User: What chemical problem does a nanobody face on the HTH LytTR-type domain-containing protein from an unclassified Flavihumibacter?

Target: MDTALVLLCIQRRLHKINVQEILFLKASGRYCTLHTDSKKIKMLLNLGKLSQQLPARHFSRVHRGYLVAWEKIKQITSKWILIGNEKIPLTRGGRKILFQLLSC

Starting nanobody: QVQLVESGGGSVQPGGSLRLSCVVSGYTIISLRIGWFRQVPGKGLEWVSGIRGSTGKTYYADSVKGRFTISQDNAKNTVYLQMNSLKPEDTAMYYCAAVKRLEGDRSGDLYWGKGTQVTVSS

Modelled complex:
């Protein structure tokens, strides 16, 4: 099925984002930061509302403050995942999904 | 570099069966932990089944126990998921994933296949 492009209007600028380039979203107070391979885009939206606007098939909520493109995860431990150059902590929910494979 | 290629997806009627294959190259499955995940459109990722390559021990999510069987063929470096008694709720993109365990910390490099579609509908 076709890769979705998302148009985000941030500070009166349109950003055309290929969903395949998104690594993760991080909650930062009232803002959410979208991280791609090349840039970070700060948005005045909470993580929950933004996640509803993204195709859910590519993303997993591994931490209350993070929504990650699970296909982009490079390494996994019982405590964190590595995506891009960032270690994102796992909570019980994220471990329930991914930790099963590590426990095998 | 470890690579995973899934195959065997398709369309079946409820009650039908499919067998998925995950062919692994670049590393032996005997030293990997391998499993299947699935993603329903509009929903999150769900773990389905896993096998420890070194022992052959198998693991299943409650939603598939008794219906799905994971197995390995070491000579072909391949993991299979036999899916029986399929239901519409099993409709999803199915992904093979493997962990190549790193020393010491119960950590591992994670590798994903590109997925194979399973569709269960009347």
């Amino acid at each position: 099925m076709d890769t979705a492009l998302v148009l985000l209007c941030i500070q009166r600028r349109l950003h055309k984002i290929n969903v395949q380039e998104i690594l993760f979203l991080k909650a930062s107070g009232r803002y959410c930061t979208l991280h791609t391979d090349s840039k970070k885009i700060k948005m005045l939206l909470n993580l929950g509302k933004l996640s509803q606007q993204l195709p859910a098939r590519h993303f997993s909520r591994v931490h209350r403050g993070y929504l990650v493109a699970w296909e982009k995860i490079k390494q996994i431990t019982s405590k964190w995942i590595l995506i891009g150059n960032e270690k994102i902590p796992l909570t019980r929910g994220g471990r329930k999904i991914l930790f099963q494979l590590l426990s095998c | 570099q470890v690579q995973l290629v899934e195959s065997g997806g398709g369309s079946v009627q409820p009650g039908g069966s499919l067998r998925l294959s995950c062919v692994v190259s670049g590393y032996t499955i005997i030293s990997l932990r391998i499993g299947w995940f699935r993603q329903v459109p509009g929903k999150g990722l769900e773990w389905v089944s896993g096998i420890r390559g070194s022992t052959g021990k198998t693991y299943y999510a409650d939603s598939v126990k008794g219906r799905f069987t994971i197995s390995q063929d070491n000579a072909k470096n391949t993991v299979y998921l036999q899916m029986n008694s399929l239901k519409p709720e099993d409709t999803a993109m199915y992904y093979c994933a493997a962990v190549k365990r790193l020393e010491g910390d119960r950590s591992g490099d994670l590798y994903w296949g590109k997925g194979t579609q399973v569709t269960v509908s009347s």

Advisor: The site mixes greasy helical surface with exposed backbone. The target's W70, I97, L101 and L102 offer nonpolar area to bury, while the strand around K74 to I76 and the end of the chain present polar groups that need partners once water is displaced. The nanobody starts with framework side chains against the helices and CDR3 along the strand. Numbering is sequential along each chain, not an antibody scheme. All structures here are computer models, and all binding outcomes are predictions drawn from them.

User: What happens with I34K in CDR1 plus R106T and G108M in CDR3?

Advisor: This variant is a far poorer predicted binder, with no reliable placement on the target. I34 only grazed target L101, and R106 grazed T77, S78 and L102, but G108 made a backbone hydrogen bond with target I76. Methionine may crowd that pairing, or lysine may disturb the nanobody's core.

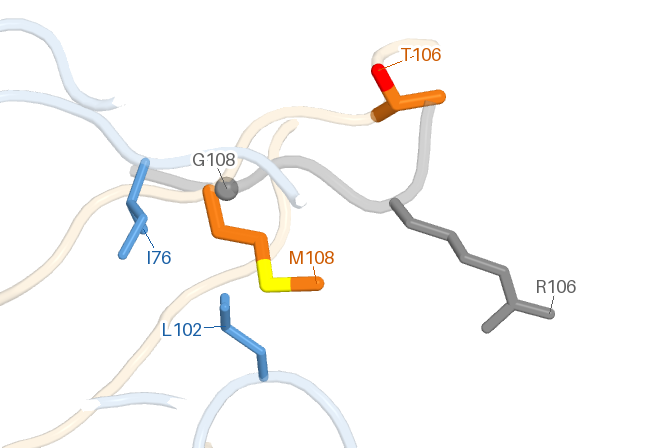
G108M and R106T are shown near target I76 and L102, with old side chains gray, new ones orange and target residues blue. Throughout, dashed lines are the polar contacts of just the one model drawn; the discussion ignores those that don't recur across predictions.

User: And Y59K in CDR2?

Advisor: It is expected to help, and becomes the working design. Tyrosine simply rested against target C104. Lysine keeps that contact and adds hydrogen bonds to target Q100 and S103, although binder R33 no longer leans on C104. A flexible chain tipped with a donor seems to suit this polar rim.

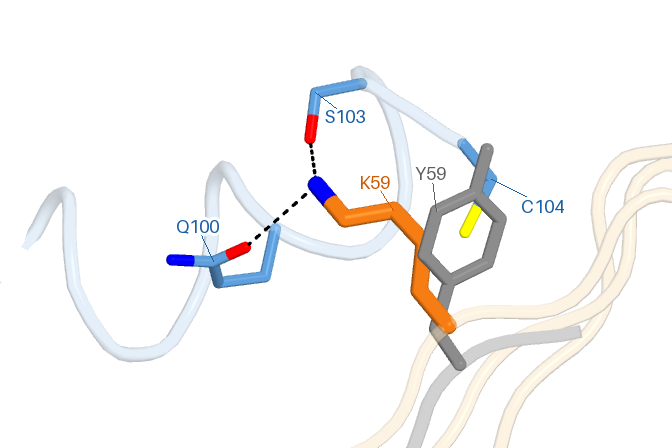
Y59K is shown with target Q100, S103 and C104.

User: What about E103P in CDR3?

Advisor: Predicted binding is essentially unchanged, so it is not kept. Neither glutamate nor proline touches the target consistently, and the loop apparently tolerates a rigid residue here.

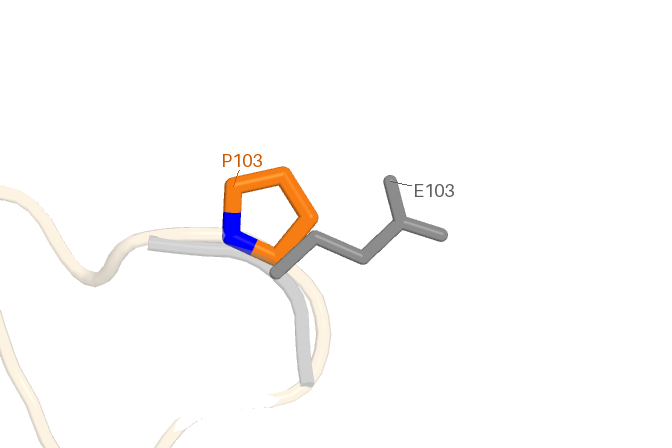
E103P is shown, with no target residue near enough to draw.

User: How does R52M in CDR2 fare with A97Y and G108H in CDR3?

Advisor: The combination is predicted to destabilize the complex greatly, and no convincing arrangement emerges. R52 lay against target C104, A97 skimmed L101, and G108 paired with I76. Rings replacing the two small residues could overfill the interface, but their effects cannot be separated from losing arginine.

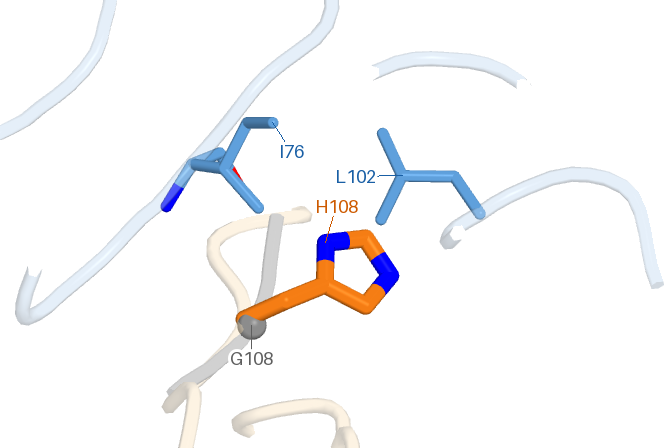
G108H is shown beside target I76 and L102.

User: Suppose R33N in CDR1 comes with R106D and S107T in CDR3?

Advisor: That gives a better predicted binder, and all three mutations enter the working design. R33 hydrogen-bonded to the backbone of target L102 and C104; the shorter asparagine bonds to the backbone of L101 and L102 and nestles against L101. D106 replaces arginine's glancing contacts with a hydrogen bond to target S78, while T107 sits against T77 as serine did.

Elsewhere, binder R101 and L45 gain hydrogen bonds to target L102 and S60, and Q39 loses its bond to A56. Shorter polar groups may fit these spots better, though no single mutation can claim the gain.

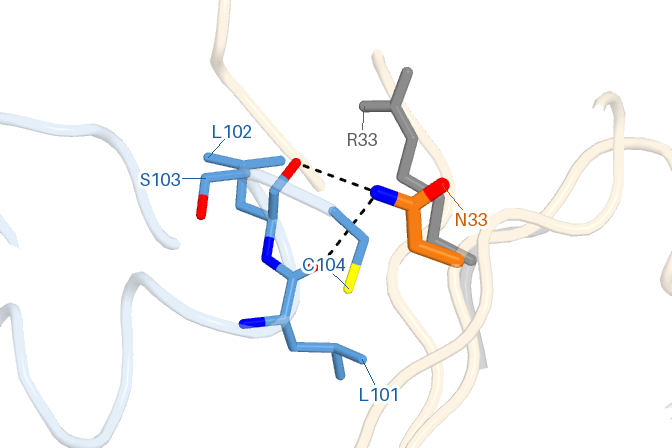
R33N is shown with target L101, L102, S103 and C104.

User: What does reverting with T107S do?

Advisor: It makes no appreciable predicted difference, and threonine stays. Both residues contact target T77, though binder L45 loses its backbone bond to S60. Threonine's extra methyl therefore seems to contribute little.

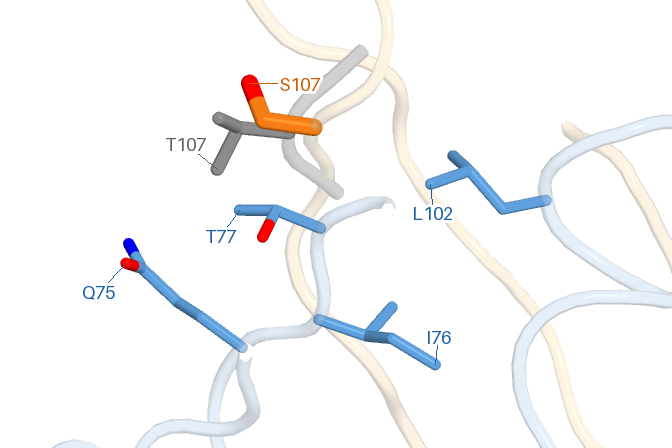
T107S is shown among target Q75, I76, T77 and L102.

User: And A98Y, at the base of CDR3?

Advisor: It is expected to hurt. Tyrosine, like alanine, only brushes target L101, while binder Q39 and L45 lose hydrogen bonds to target F59 and S60. The ring may shift the framework without gaining useful contact.

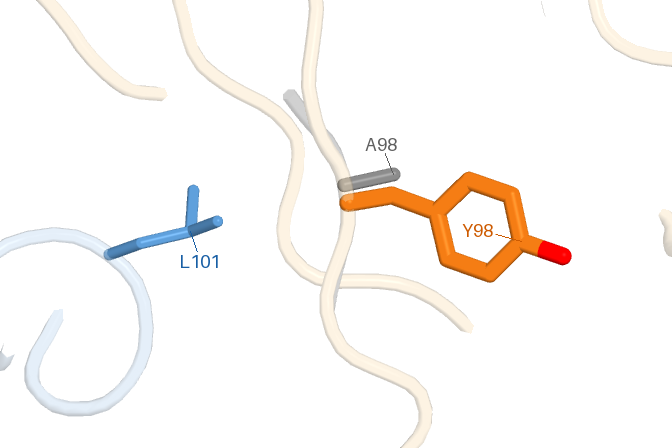
A98Y is shown near target L101.

User: What about I34L with the CDR3 mutations V99F and L110E?

Advisor: Predicted binding is much poorer, and the model finds no trustworthy complex. I34 was marginal to the interface, but V99 fitted against target L101 and L102, and L110 covered I73 while pairing with the backbone of K74. Phenylalanine may be too large, and glutamate would put charge on a greasy patch.

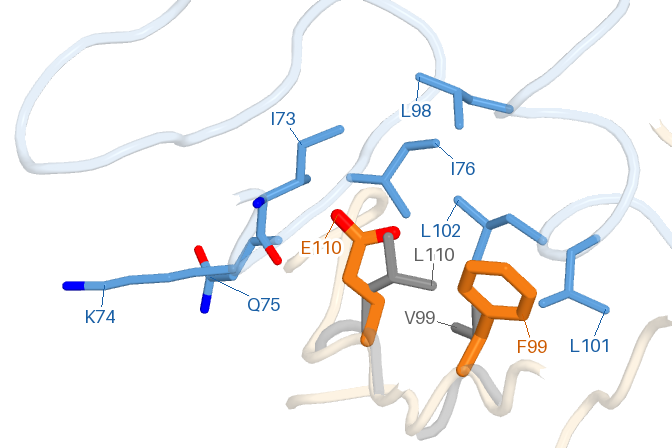
V99F and L110E are laid onto the earlier design's pose, with target I73 to I76, L98, L101 and L102.

User: How about G35I in CDR1 with L102Q and D109Y in CDR3?

Advisor: Together they are expected to hurt badly. I35 reaches target L102, where glycine only grazed L101, and binder L110 gains contact with I76. However, Y109 merely rests on target Q75 instead of hydrogen-bonding to it, Q102 loses leucine's faint contact with Q75, and binder N33 loses its hold on L101 and L102. The added nonpolar contact apparently cannot repay the lost polar bonds.

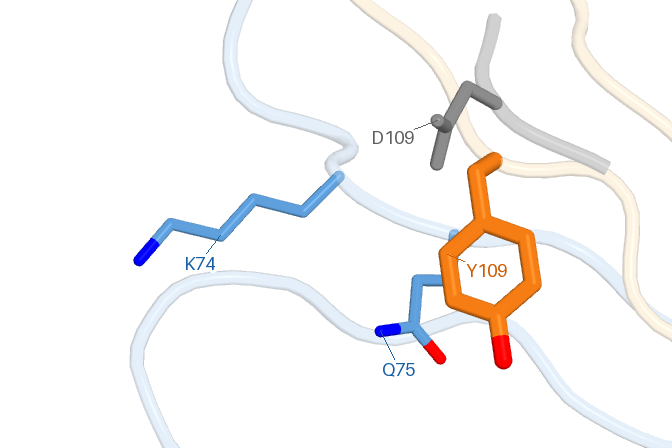
D109Y is shown with target K74 and Q75.

User: What does L110G do alone?

Advisor: It is predicted to destabilize the complex severely, leaving no dependable binding geometry. Glycine could in principle still pair with the backbone of target K74, but it has no side chain to cover I73 and makes the loop floppier. Leucine probably both anchors and shapes this stretch.

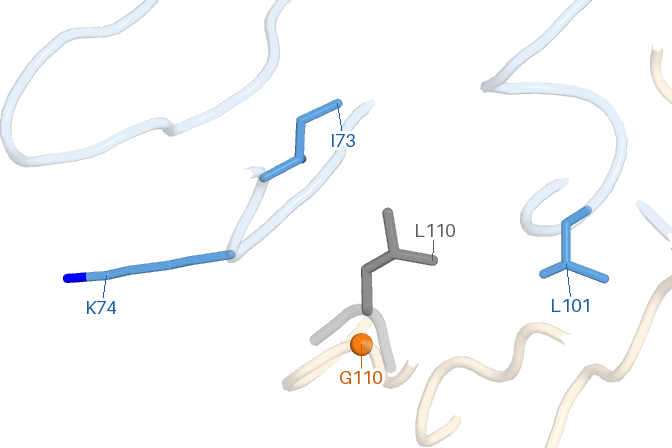
L110G is laid onto the earlier design's pose, near target I73, K74 and L101.

User: And V99L, G108V and L110F together in CDR3?

Advisor: This is a far poorer predicted binder that the model cannot position with confidence. The original residues met target L101 and L102, I76, and I73 and K74, respectively. Every replacement is nonpolar but larger, which suggests that shape matters as well as greasiness.

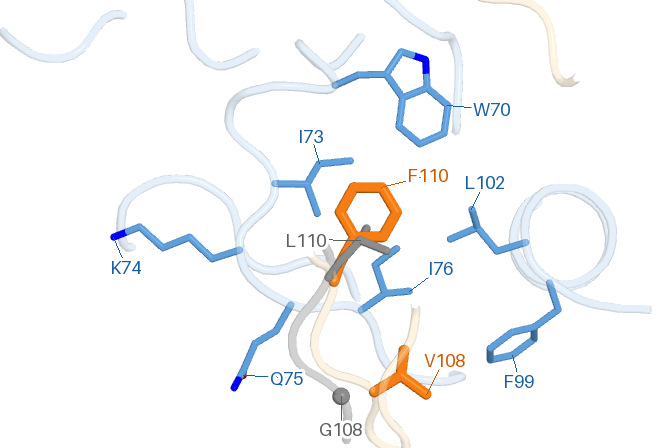
L110F and G108V are shown with target W70, I73 to I76, F99 and L102.

User: What about L102I, E103P and D105K in CDR3?

Advisor: The set is predicted to stabilize the complex and joins the working design. Binder I102 grazes target Q75 as leucine did, positions 103 and 105 make no lasting contact before or after, and L45 loses its bond to S60. The contacts do not explain the gain. Loop shape or charge might, although E103P alone was neutral in an earlier background.

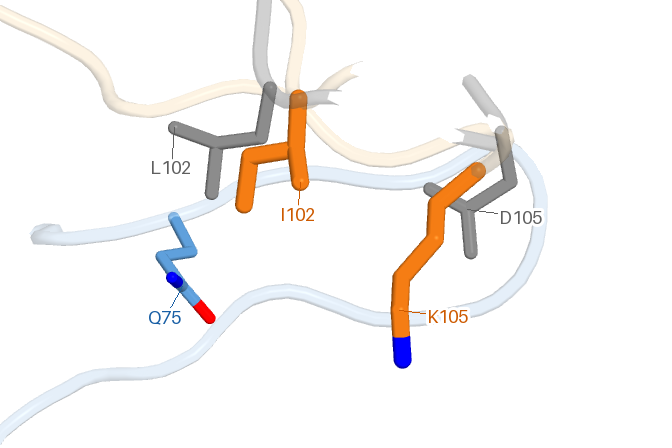
L102I and D105K are shown with target Q75.

User: What does D109P do?

Advisor: It is expected to hurt greatly. Aspartate's hydrogen bond to target Q75 gives way to faint contact with K74 and Q75. Neighboring G108 loses its pairing with I76, and binder N33 and R101 loosen against target L101 and L102. Proline's ring probably distorts the backbone running along the strand.

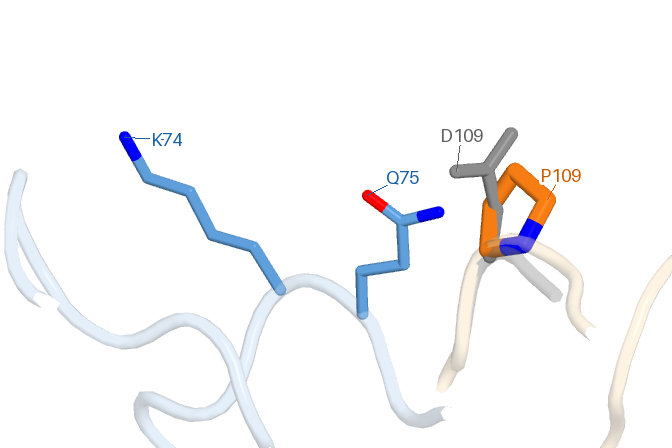
D109P is shown beside target K74 and Q75.

User: And N33D, D106R and G108D?

Advisor: They make a much poorer predicted binder, with no credible docking. N33 bonded to the backbone of target L101 and L102, D106 to S78, and G108 to I76. Aspartate at 33 cannot donate to backbone carbonyls as asparagine can, and at 108 it may crowd the strand. Arginine at 106 was compatible with a modeled complex earlier, so it seems unlikely to be the whole cause.

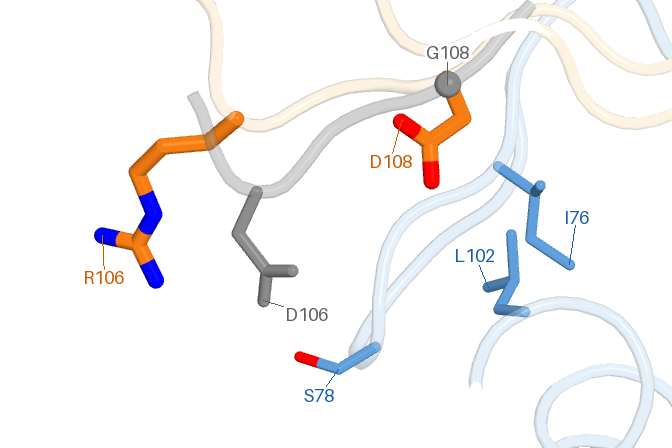
G108D and D106R are shown with target I76, S78 and L102.

User: How does R101Y in CDR3 compare?

Advisor: It is predicted to destabilize the complex. Tyrosine keeps both the contact with target L102 and the hydrogen bond to its backbone, but binder N33 stops resting on target L101. The contacts explain little; arginine's positive charge may better suit the carbonyls at a helix end.

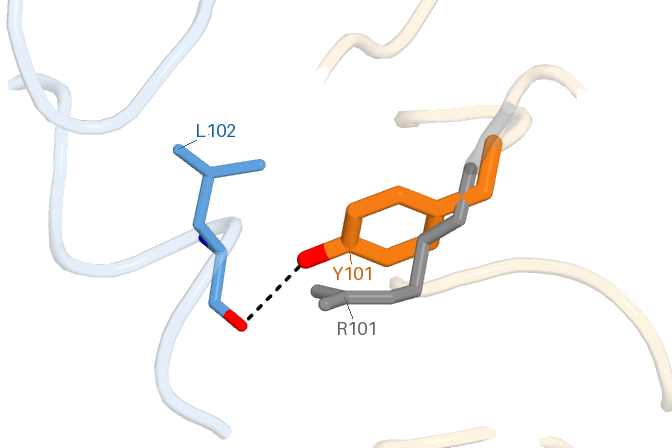
R101Y is shown with target L102.

User: What about I34L, R101I and D106N?

Advisor: This variant is expected to hurt substantially. L34 skims target L101 as before, but I101 cannot hydrogen-bond through its side chain and hardly reaches target L102. N106 loses the bond to S78 and only brushes T77. Binder N33 and V99 also loosen on the helix, and Q39 loses a bond to H58. The missing polar anchors plausibly share the blame.

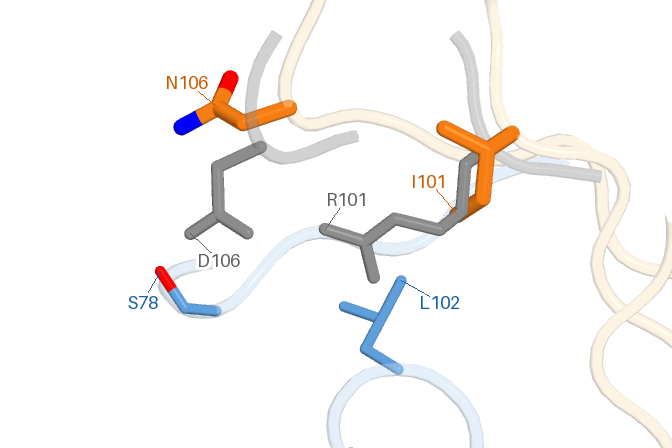
D106N and R101I are shown with target S78 and L102.

User: And I34F, A98Q and D109S?

Advisor: The result is a far poorer predicted binder. F34 still only grazes target L101, Q98 loses alanine's light contact there, and S109 skims K74 without bonding to Q75. Binder A97 gains contact with L101 and Q39 trades H58 for A56, but N33 and V99 loosen on the helix. Serine may be too short, and the larger residues may shift the loops.

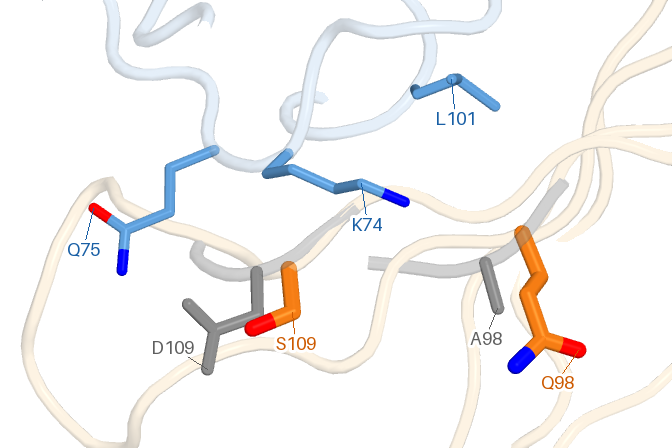
D109S and A98Q are shown with target K74, Q75 and L101.

User: What happens with N33I, D106P and L110H?

Advisor: They are predicted to destabilize the complex sharply, with no well-defined pose. Isoleucine and proline lack the polar groups that bonded to target L101, L102 and S78, and histidine is a more polar cover for I73. Any of these could matter.

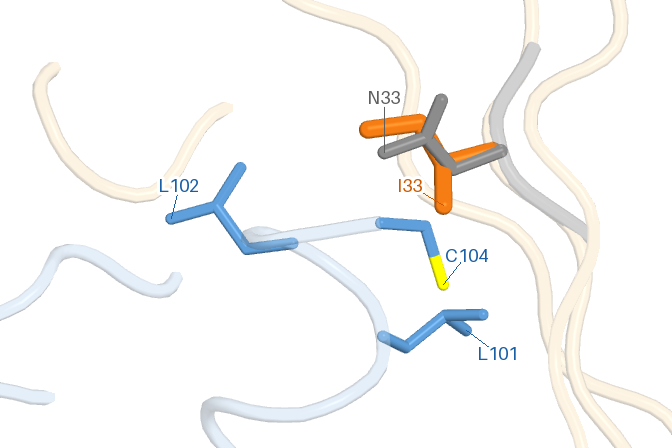
N33I is laid onto the earlier design's pose, near target L101, L102 and C104.

User: Which design comes out best overall?

Advisor: The working design carrying R33N, Y59K, L102I, E103P, D105K, R106D and S107T. It is a far better predicted binder than the start, though its modeled interface is only moderately confident.

Final nanobody: QVQLVESGGGSVQPGGSLRLSCVVSGYTIISLNIGWFRQVPGKGLEWVSGIRGSTGKTKYADSVKGRFTISQDNAKNTVYLQMNSLKPEDTAMYYCAAVKRIPGKDTGDLYWGKGTQVTVSS

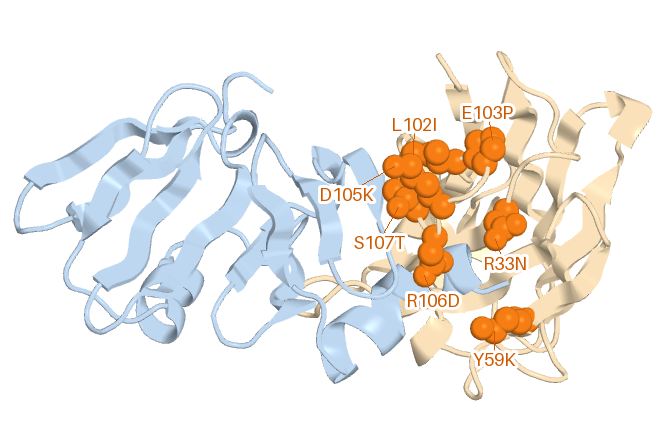
The whole final complex is shown with the target pale blue, the binder pale orange and side chains that differ from the start as orange spheres.

User: So what does this target want from a binder?

Advisor: The predictions favor a snug nonpolar center bordered by well-placed hydrogen bonds. Binder F37, L45, W47, Y95, V99 and W112 cover target W70, I97, L101 and L102, with Q39 bonding to W70 and the nearby backbone. Of these, only V99 was varied, and never alone.

Along the target's strand, the models favor leucine at 110 over I73, glycine at 108 pairing with I76, and aspartates at 109 and 106 for Q75 and S78. Around the end of the target chain, they favor hydrogen-bond donors: N33, R52, K59 and R101. Single mutations support K59, R101, D109 and L110, while the other preferences rest on combinations or modeled contacts. Serine or threonine serves at 107, and 103 tolerates proline.

The predictions argue against proline at 109, glycine at 110, and tyrosine at 98 or 101. Less certainly, since these changes came in groups, they suggest avoiding any side chain at 108, extra bulk at 35, 97 or 99, and replacement of I34.